# Mutations in a minibinder against complement C1q tumor necrosis factor-related protein 3-like

Target, from Saccostrea cucullata: MDKINPERIQSKRNLRERSVTQRSNETGIIAFYAYMSSMVGNPSTRLVLVFDVVRTNIGNAYHASTGVFIVPESGVYVFTWTFRSGNGDGHSVQLMINTVEYGSVYHRTLRAVEAEETGIVVAQVTTGDDVYVRIKSIYRLGIAHYIQSDSDGRTSFAGWKL

Starting binder: GKYTFKVDSKKLTETADIEIDEEKGTATILSVNLTFKDGKPAKNLPYKEKLPLEKLIKMLQELKDSLEPGATMSLTLTDSSN

Co-folded model of the target and the binder:
Amino acid sequence: MDKINPERIQSKRNLRERSVTQRSNETGIIAFYAYMSSMVGNPSTRLVLVFDVVRTNIGNAYHASTGVFIVPESGVYVFTWTFRSGNGDGHSVQLMINTVEYGSVYHRTLRAVEAEETGIVVAQVTTGDDVYVRIKSIYRLGIAHYIQSDSDGRTSFAGWKL
Amino acid sequence: GKYTFKVDSKKLTETADIEIDEEKGTATILSVNLTFKDGKPAKNLPYKEKLPLEKLIKMLQELKDSLEPGATMSLTLTDSSN
Repeated sequence: MDKINPERIQSKRNLRERSVTQRSNETGIIAFYAYMSSMVGNPSTRLVLVFDVVRTNIGNAYHASTGVFIVPESGVYVFTWTFRSGNGDGHSVQLMINTVEYGSVYHRTLRAVEAEETGIVVAQVTTGDDVYVRIKSIYRLGIAHYIQSDSDGRTSFAGWKL
Repeated sequence: GKYTFKVDSKKLTETADIEIDEEKGTATILSVNLTFKDGKPAKNLPYKEKLPLEKLIKMLQELKDSLEPGATMSLTLTDSSN
């Protein structure tokens, strides 16, 4: 019985080496991008926004169930968030790291229009830190009050390690 | 009592069902519906919100003062017994 075929051994080694090379390039990267699939009605101050559609999650550190990115490796990261709202309302939306606000952005629109605003921070963070996007304050013009997200424009959250 | 709130504009119709308790000075927004006039599906925003009646009145007055040309606003009693 021929237990070892050199040609098959060489072939299996080549496949494994290609797989490791592809994963090593990807495993050196920590990056995520997620967005809200639909609007959130009647949000409150301090509401943590949950970005349920995960398009990129290299390092598996963004958790769609909570909306929290848990820092897997200490270092300097870029975090960026976009929110869309409108119809006369104003919102301030903050980037939180643990209990500390690292940045906030605000916009308010005229009635019957919507717009979006994008924030960005560059932060040195430590393994285990929680990074999340939260509503800081609300100026409300009317009854319909929401953070919008649809195919025309996503409310989103992204970040990557430098 | 229960009220139907409506704002009708060129691009969007906004309605809400509101229950007002004048004795307690509170209002409860029971539902909000958005109807887009560009053919997009209507959106029902399933939320309940309780707020002071004074705050609701101030919000509605500010909204009335901010309406664009051609928009209308109404608050109509729908069922005082229910």

All structures and binding effects described here come from prediction, not measurement.

## E62S

What does serine do at position 62, in the binder's helix?

E62S underperforms in silico against the parent sequence, meaning the best design so far, and is dropped. Glutamate hydrogen-bonds to target Y139 and lies against target L141. Serine, probably too short, loses the bond and only grazes L141.

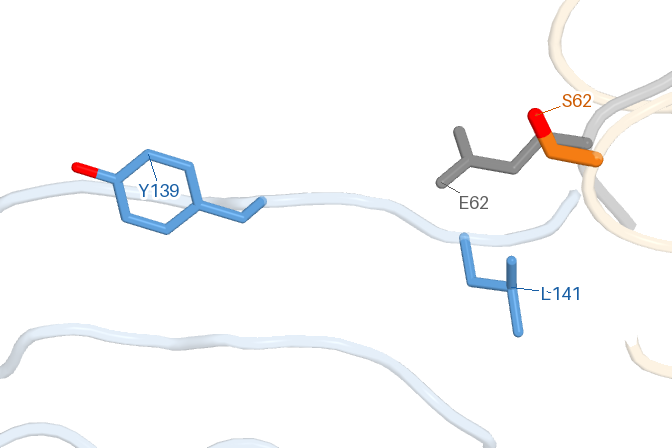
E62S near target Y139 and L141, with the old side chain gray, the new one orange and target residues blue. The close-ups each come from a single predicted structure, whose polar contacts are dashed; the text goes by what most predictions agree on, which may be fewer bonds.

## L60I+E68Y

How does a helix mutation fare alongside one in the following loop?

L60I+E68Y underperforms badly in silico and is discarded. In the parent sequence, L60 touches target I143 and E68 forms a salt bridge with target R111. The variant cannot be placed reliably on the target, and neither mutation can be singled out.

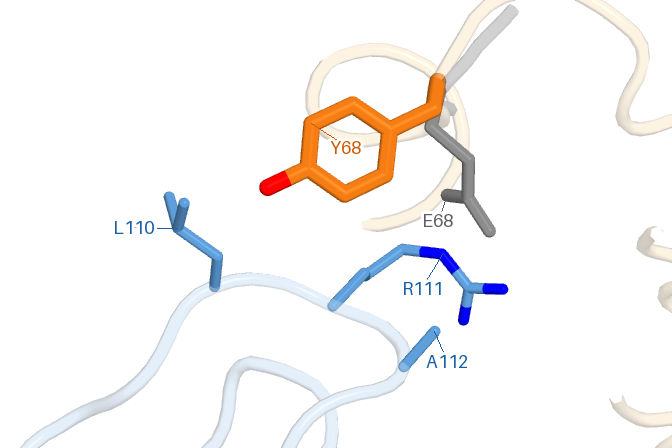
E68Y overlaid on the earlier design's pose, with target L110, R111 and A112.

## L63S

What happens when a helix leucine becomes serine?

L63S outperforms the parent sequence in silico and replaces it. Leucine rests against target R111 and G142, whereas serine keeps the R111 contact and adds a hydrogen bond to it. Binder S9 and E14 gain hydrogen bonds to the backbone of target A112 and I143, respectively, which may outweigh the loss of L56 and L60 contacts with I143.

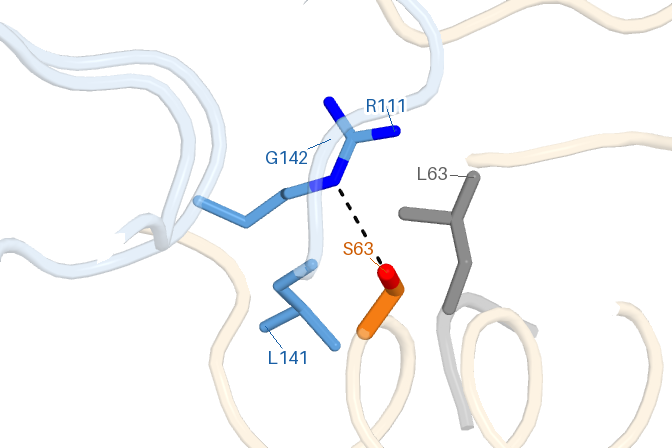
L63S with target R111, L141 and G142.

## L12A+S66T

What comes of alanine in the second strand and threonine in the helix?

The pair underperforms in silico, so the parent sequence stays. A12 still touches target A112, as leucine does. T66, however, loses the backbone hydrogen bond between S66 and target R111 and merely brushes target L141. Either the smaller side chain at 12 or the branched one at 66 could be responsible.

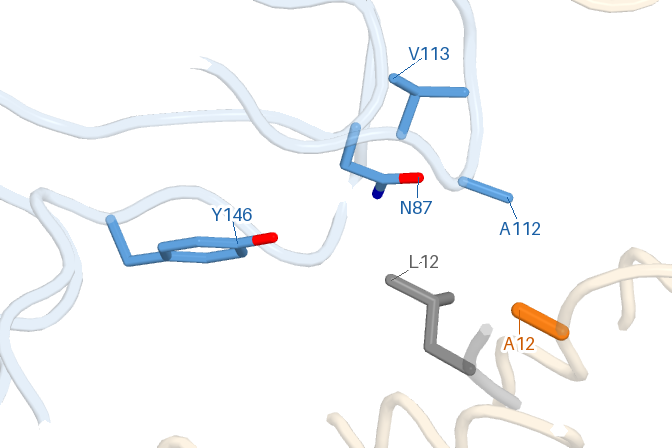
L12A with target N87, A112, V113 and Y146.

## S9I+E14I

Can isoleucines replace a loop serine and a second-strand glutamate?

S9I+E14I underperforms by a wide margin in silico and is rejected. S9 hydrogen-bonds to the backbone of target A112. E14 forms a salt bridge with target R111 and hydrogen-bonds to N87 and the backbone of I143 and A144. Isoleucine side chains can do none of this, which may be why no dependable binding pose emerges.

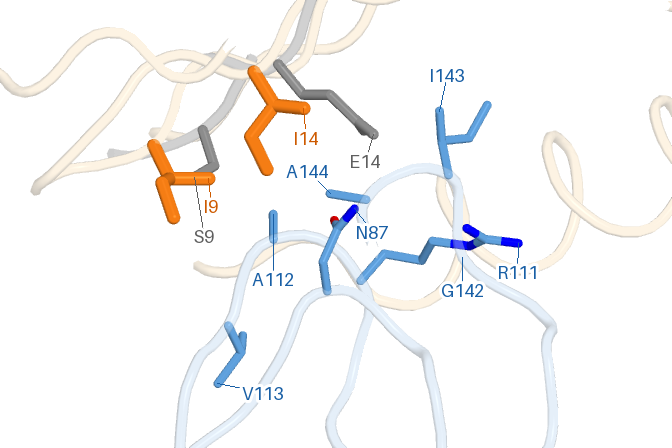
E14I and S9I with target N87, R111, A112, V113, G142, I143 and A144.

## E62F

How does an aromatic ring fare at helix position 62?

In silico, E62F heavily underperforms the parent sequence, and glutamate stays. E62 now forms a salt bridge with target R108 as well as contacting Y139 and L141. With phenylalanine, the binder's placement becomes uncertain. Since serine also does worse, the site seems to favor length combined with a charged tip.

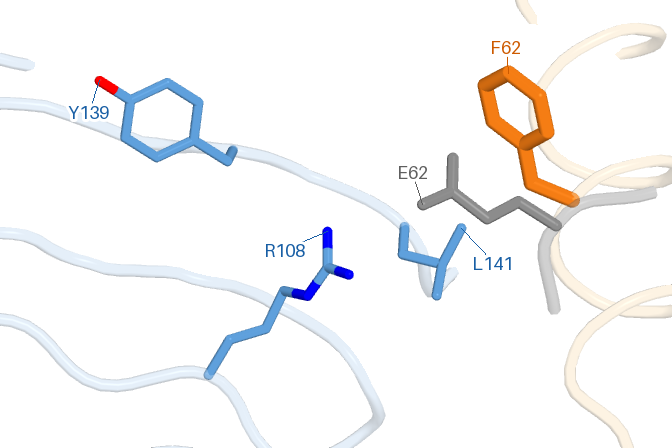
E62F with target R108, Y139 and L141.

## V32T+L34F

What follows from two mutations in the third strand?

V32T+L34F greatly underperforms in silico and is set aside. V32 sits against target I143 and A144, and L34 against A144 and Y146. Threonine brings polarity to this greasy patch and phenylalanine brings bulk. Either could explain why the variant has no trustworthy pose.

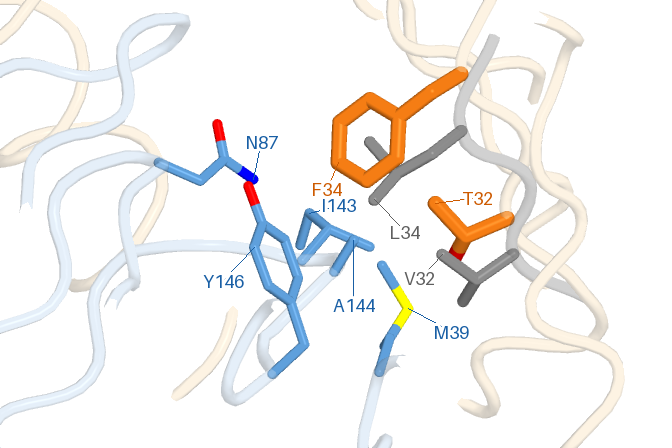
L34F and V32T with target M39, N87, I143, A144 and Y146.

## L12F+Y47H

What about phenylalanine in the second strand with histidine in a loop?

Together they outperform the parent sequence in silico, and both carry forward. Leucine at 12 touches target A112, while the larger ring also reaches target N87. Neither tyrosine nor histidine at 47 holds a steady target contact here. The ring's wider reach is a plausible cause, though the trial does not separate the mutations.

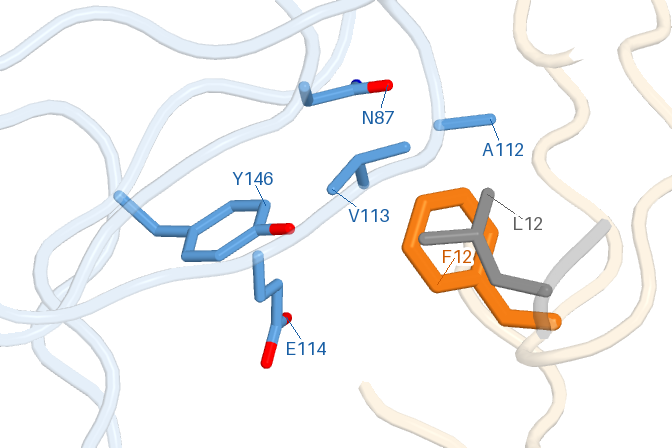
L12F with target N87, A112, V113, E114 and Y146.

## K11L

Does leucine suit loop position 11?

K11L underperforms in silico and is not kept. Lysine lies against target E114 but also near the like charge of target R84. Leucine removes that possible repulsion, yet only skims target A112. The binder shifts and L34 loses target Y146, so the cost may come from rearranging the wider interface.

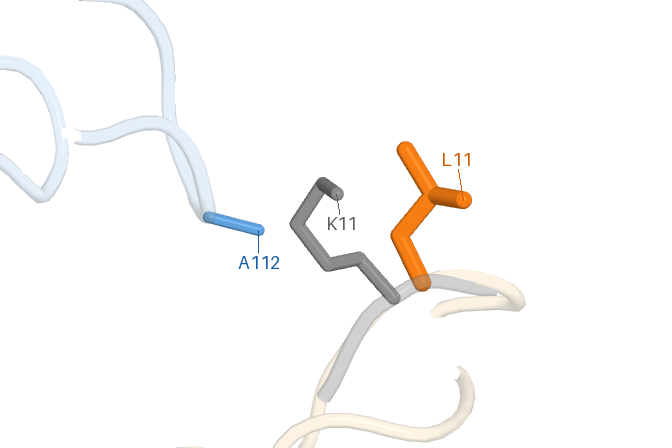
K11L near target A112, with the old binder overlaid on the new pose.

## L34P+K40I

How do proline in the third strand and isoleucine in the next loop fare?

The parent sequence stands, as this pair underperforms severely in silico. L34 covers target A144 and Y146, and K40 forms salt bridges with target D150 and D152. The variant's position on the target is unresolved. Proline may distort the strand and isoleucine cannot pair with the acids, but their separate effects are unknown.

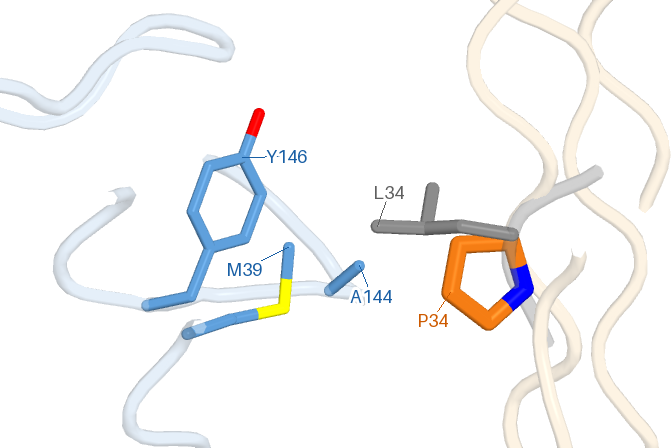
L34P overlaid on the earlier design's pose, with target M39, A144 and Y146.

## E14D+L34M

What do two conservative strand mutations do?

E14D+L34M underperforms sharply in silico and is dropped. Aspartate keeps glutamate's links to target N87 and R111 but, being shorter, apparently cannot hydrogen-bond to the backbone of I143 and A144. M34 keeps target Y146 and loses A144, while binder V32 loses I143. Both mutations loosen the hold on the same target loop.

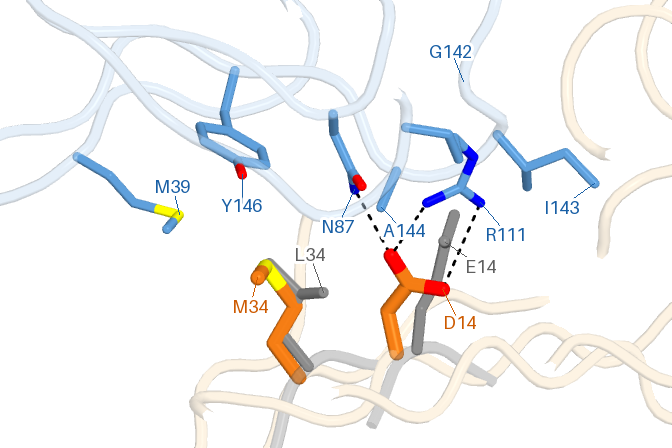
E14D and L34M with target M39, N87, R111, G142, I143, A144 and Y146.

## E68R

What happens when the charge at loop position 68 is reversed?

E68R roughly matches the parent sequence in silico and is not adopted. Both residues touch target V113 and make a backbone-to-backbone hydrogen bond with R111, and arginine also reaches A112. The starting design's salt bridge from E68 is already absent, which probably explains why charge matters little.

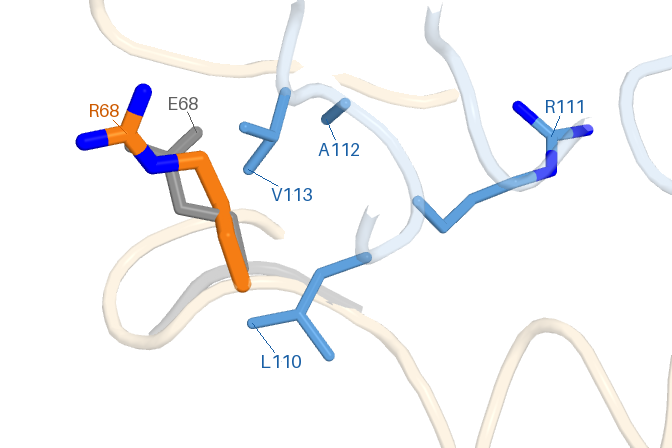
E68R with target L110, R111, A112 and V113.

## L56M+S63T

How does the helix take methionine and threonine together?

This variant underperforms in silico, leaving the parent sequence unchanged. M56 makes fuller contact with target I143 than leucine does, and T63 keeps serine's hydrogen bond and contact with target R111. These contacts do not explain the decline.

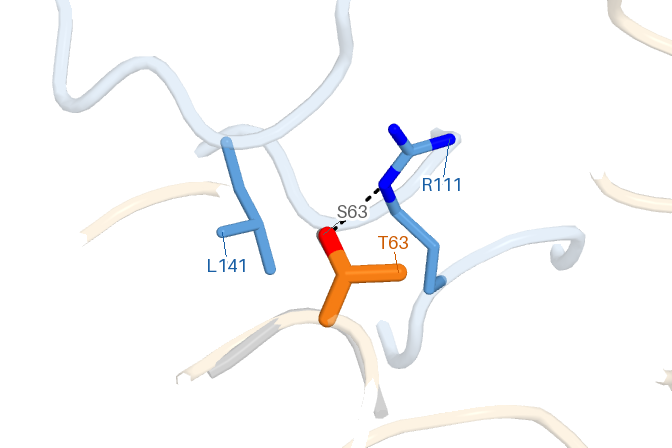
S63T with target R111 and L141.

## F12Y+K48G

What results from tyrosine in the second strand and glycine in the fifth?

F12Y+K48G outperforms the parent sequence in silico and succeeds it. Tyrosine preserves the ring's contacts with target N87 and A112 and adds hydrogen bonds to N87 and the A112 backbone. Position 48 has no stable target contact before or after. The new bonds are a likely explanation, although K48G may contribute.

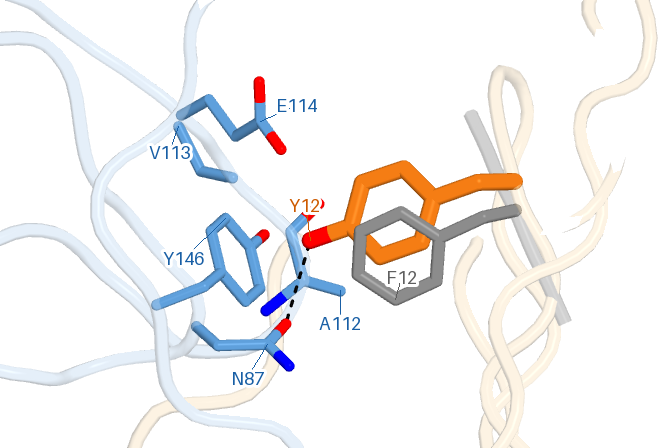
F12Y with target N87, A112, V113, E114 and Y146.

## M59T

Can threonine stand in for the helix methionine?

M59T underperforms drastically in silico and is rejected. Methionine spans target R140 and L141, while threonine touches L141 and G142. Binder Y12 and E14 also lose their hydrogen bonds to the backbone of target A112 and I143, respectively. The long side chain may therefore help seat the whole binder.

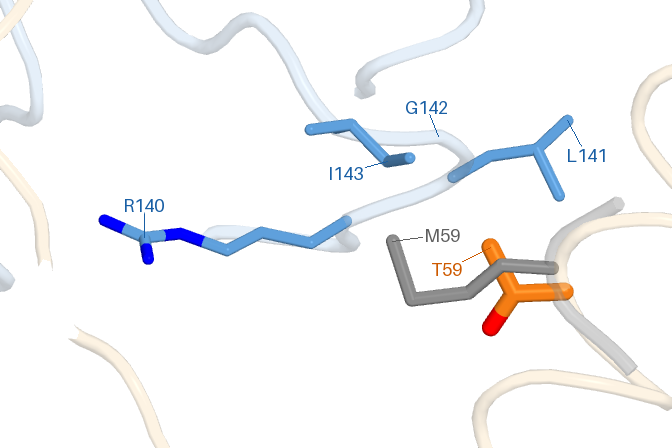
M59T with target R140, L141, G142 and I143.

## The resulting binder and its target

The best design carries L12Y+Y47H+K48G+L63S. It far outperforms the starting binder in silico, and its interface is predicted with confidence.

Final binder: GKYTFKVDSKKYTETADIEIDEEKGTATILSVNLTFKDGKPAKNLPHGEKLPLEKLIKMLQESKDSLEPGATMSLTLTDSSN

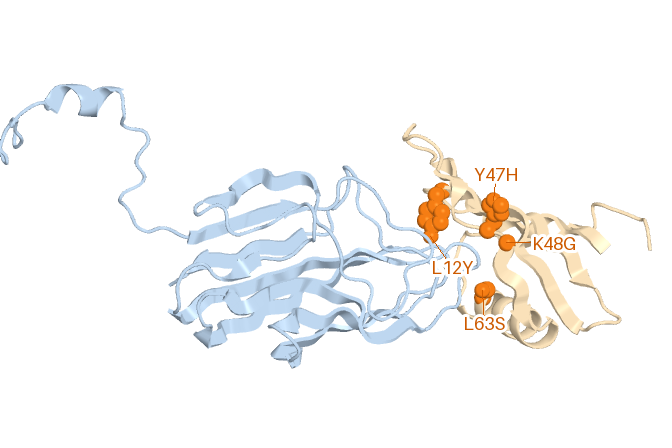
The final complex, with the target pale blue, the binder pale orange and side chains that differ from the start shown as orange spheres.

What does this target want from a binder?

The predictions favor hydrophobic cover for target I143, A144, Y146 and M39, shared among binder F5, I29, V32, L34 and L45. Beside that patch, they favor precise polar partners: tyrosine at 12 for target N87 and A112, glutamate at 14 for N87, R111 and the I143 and A144 backbone, and serine at 63 for R111.

In the binder's helix, they favor a long methionine at 59 against target R140 and L141, and glutamate at 62 for R108 and Y139. Binder K40 complements target D150 and D152, while position 68 accepts either charge.

The predictions argue against shortening binder residues 59 or 62, putting phenylalanine at 62, or putting leucine at 11. Replacing E14, L34 or K40 also looks risky, though that evidence comes only from paired mutations.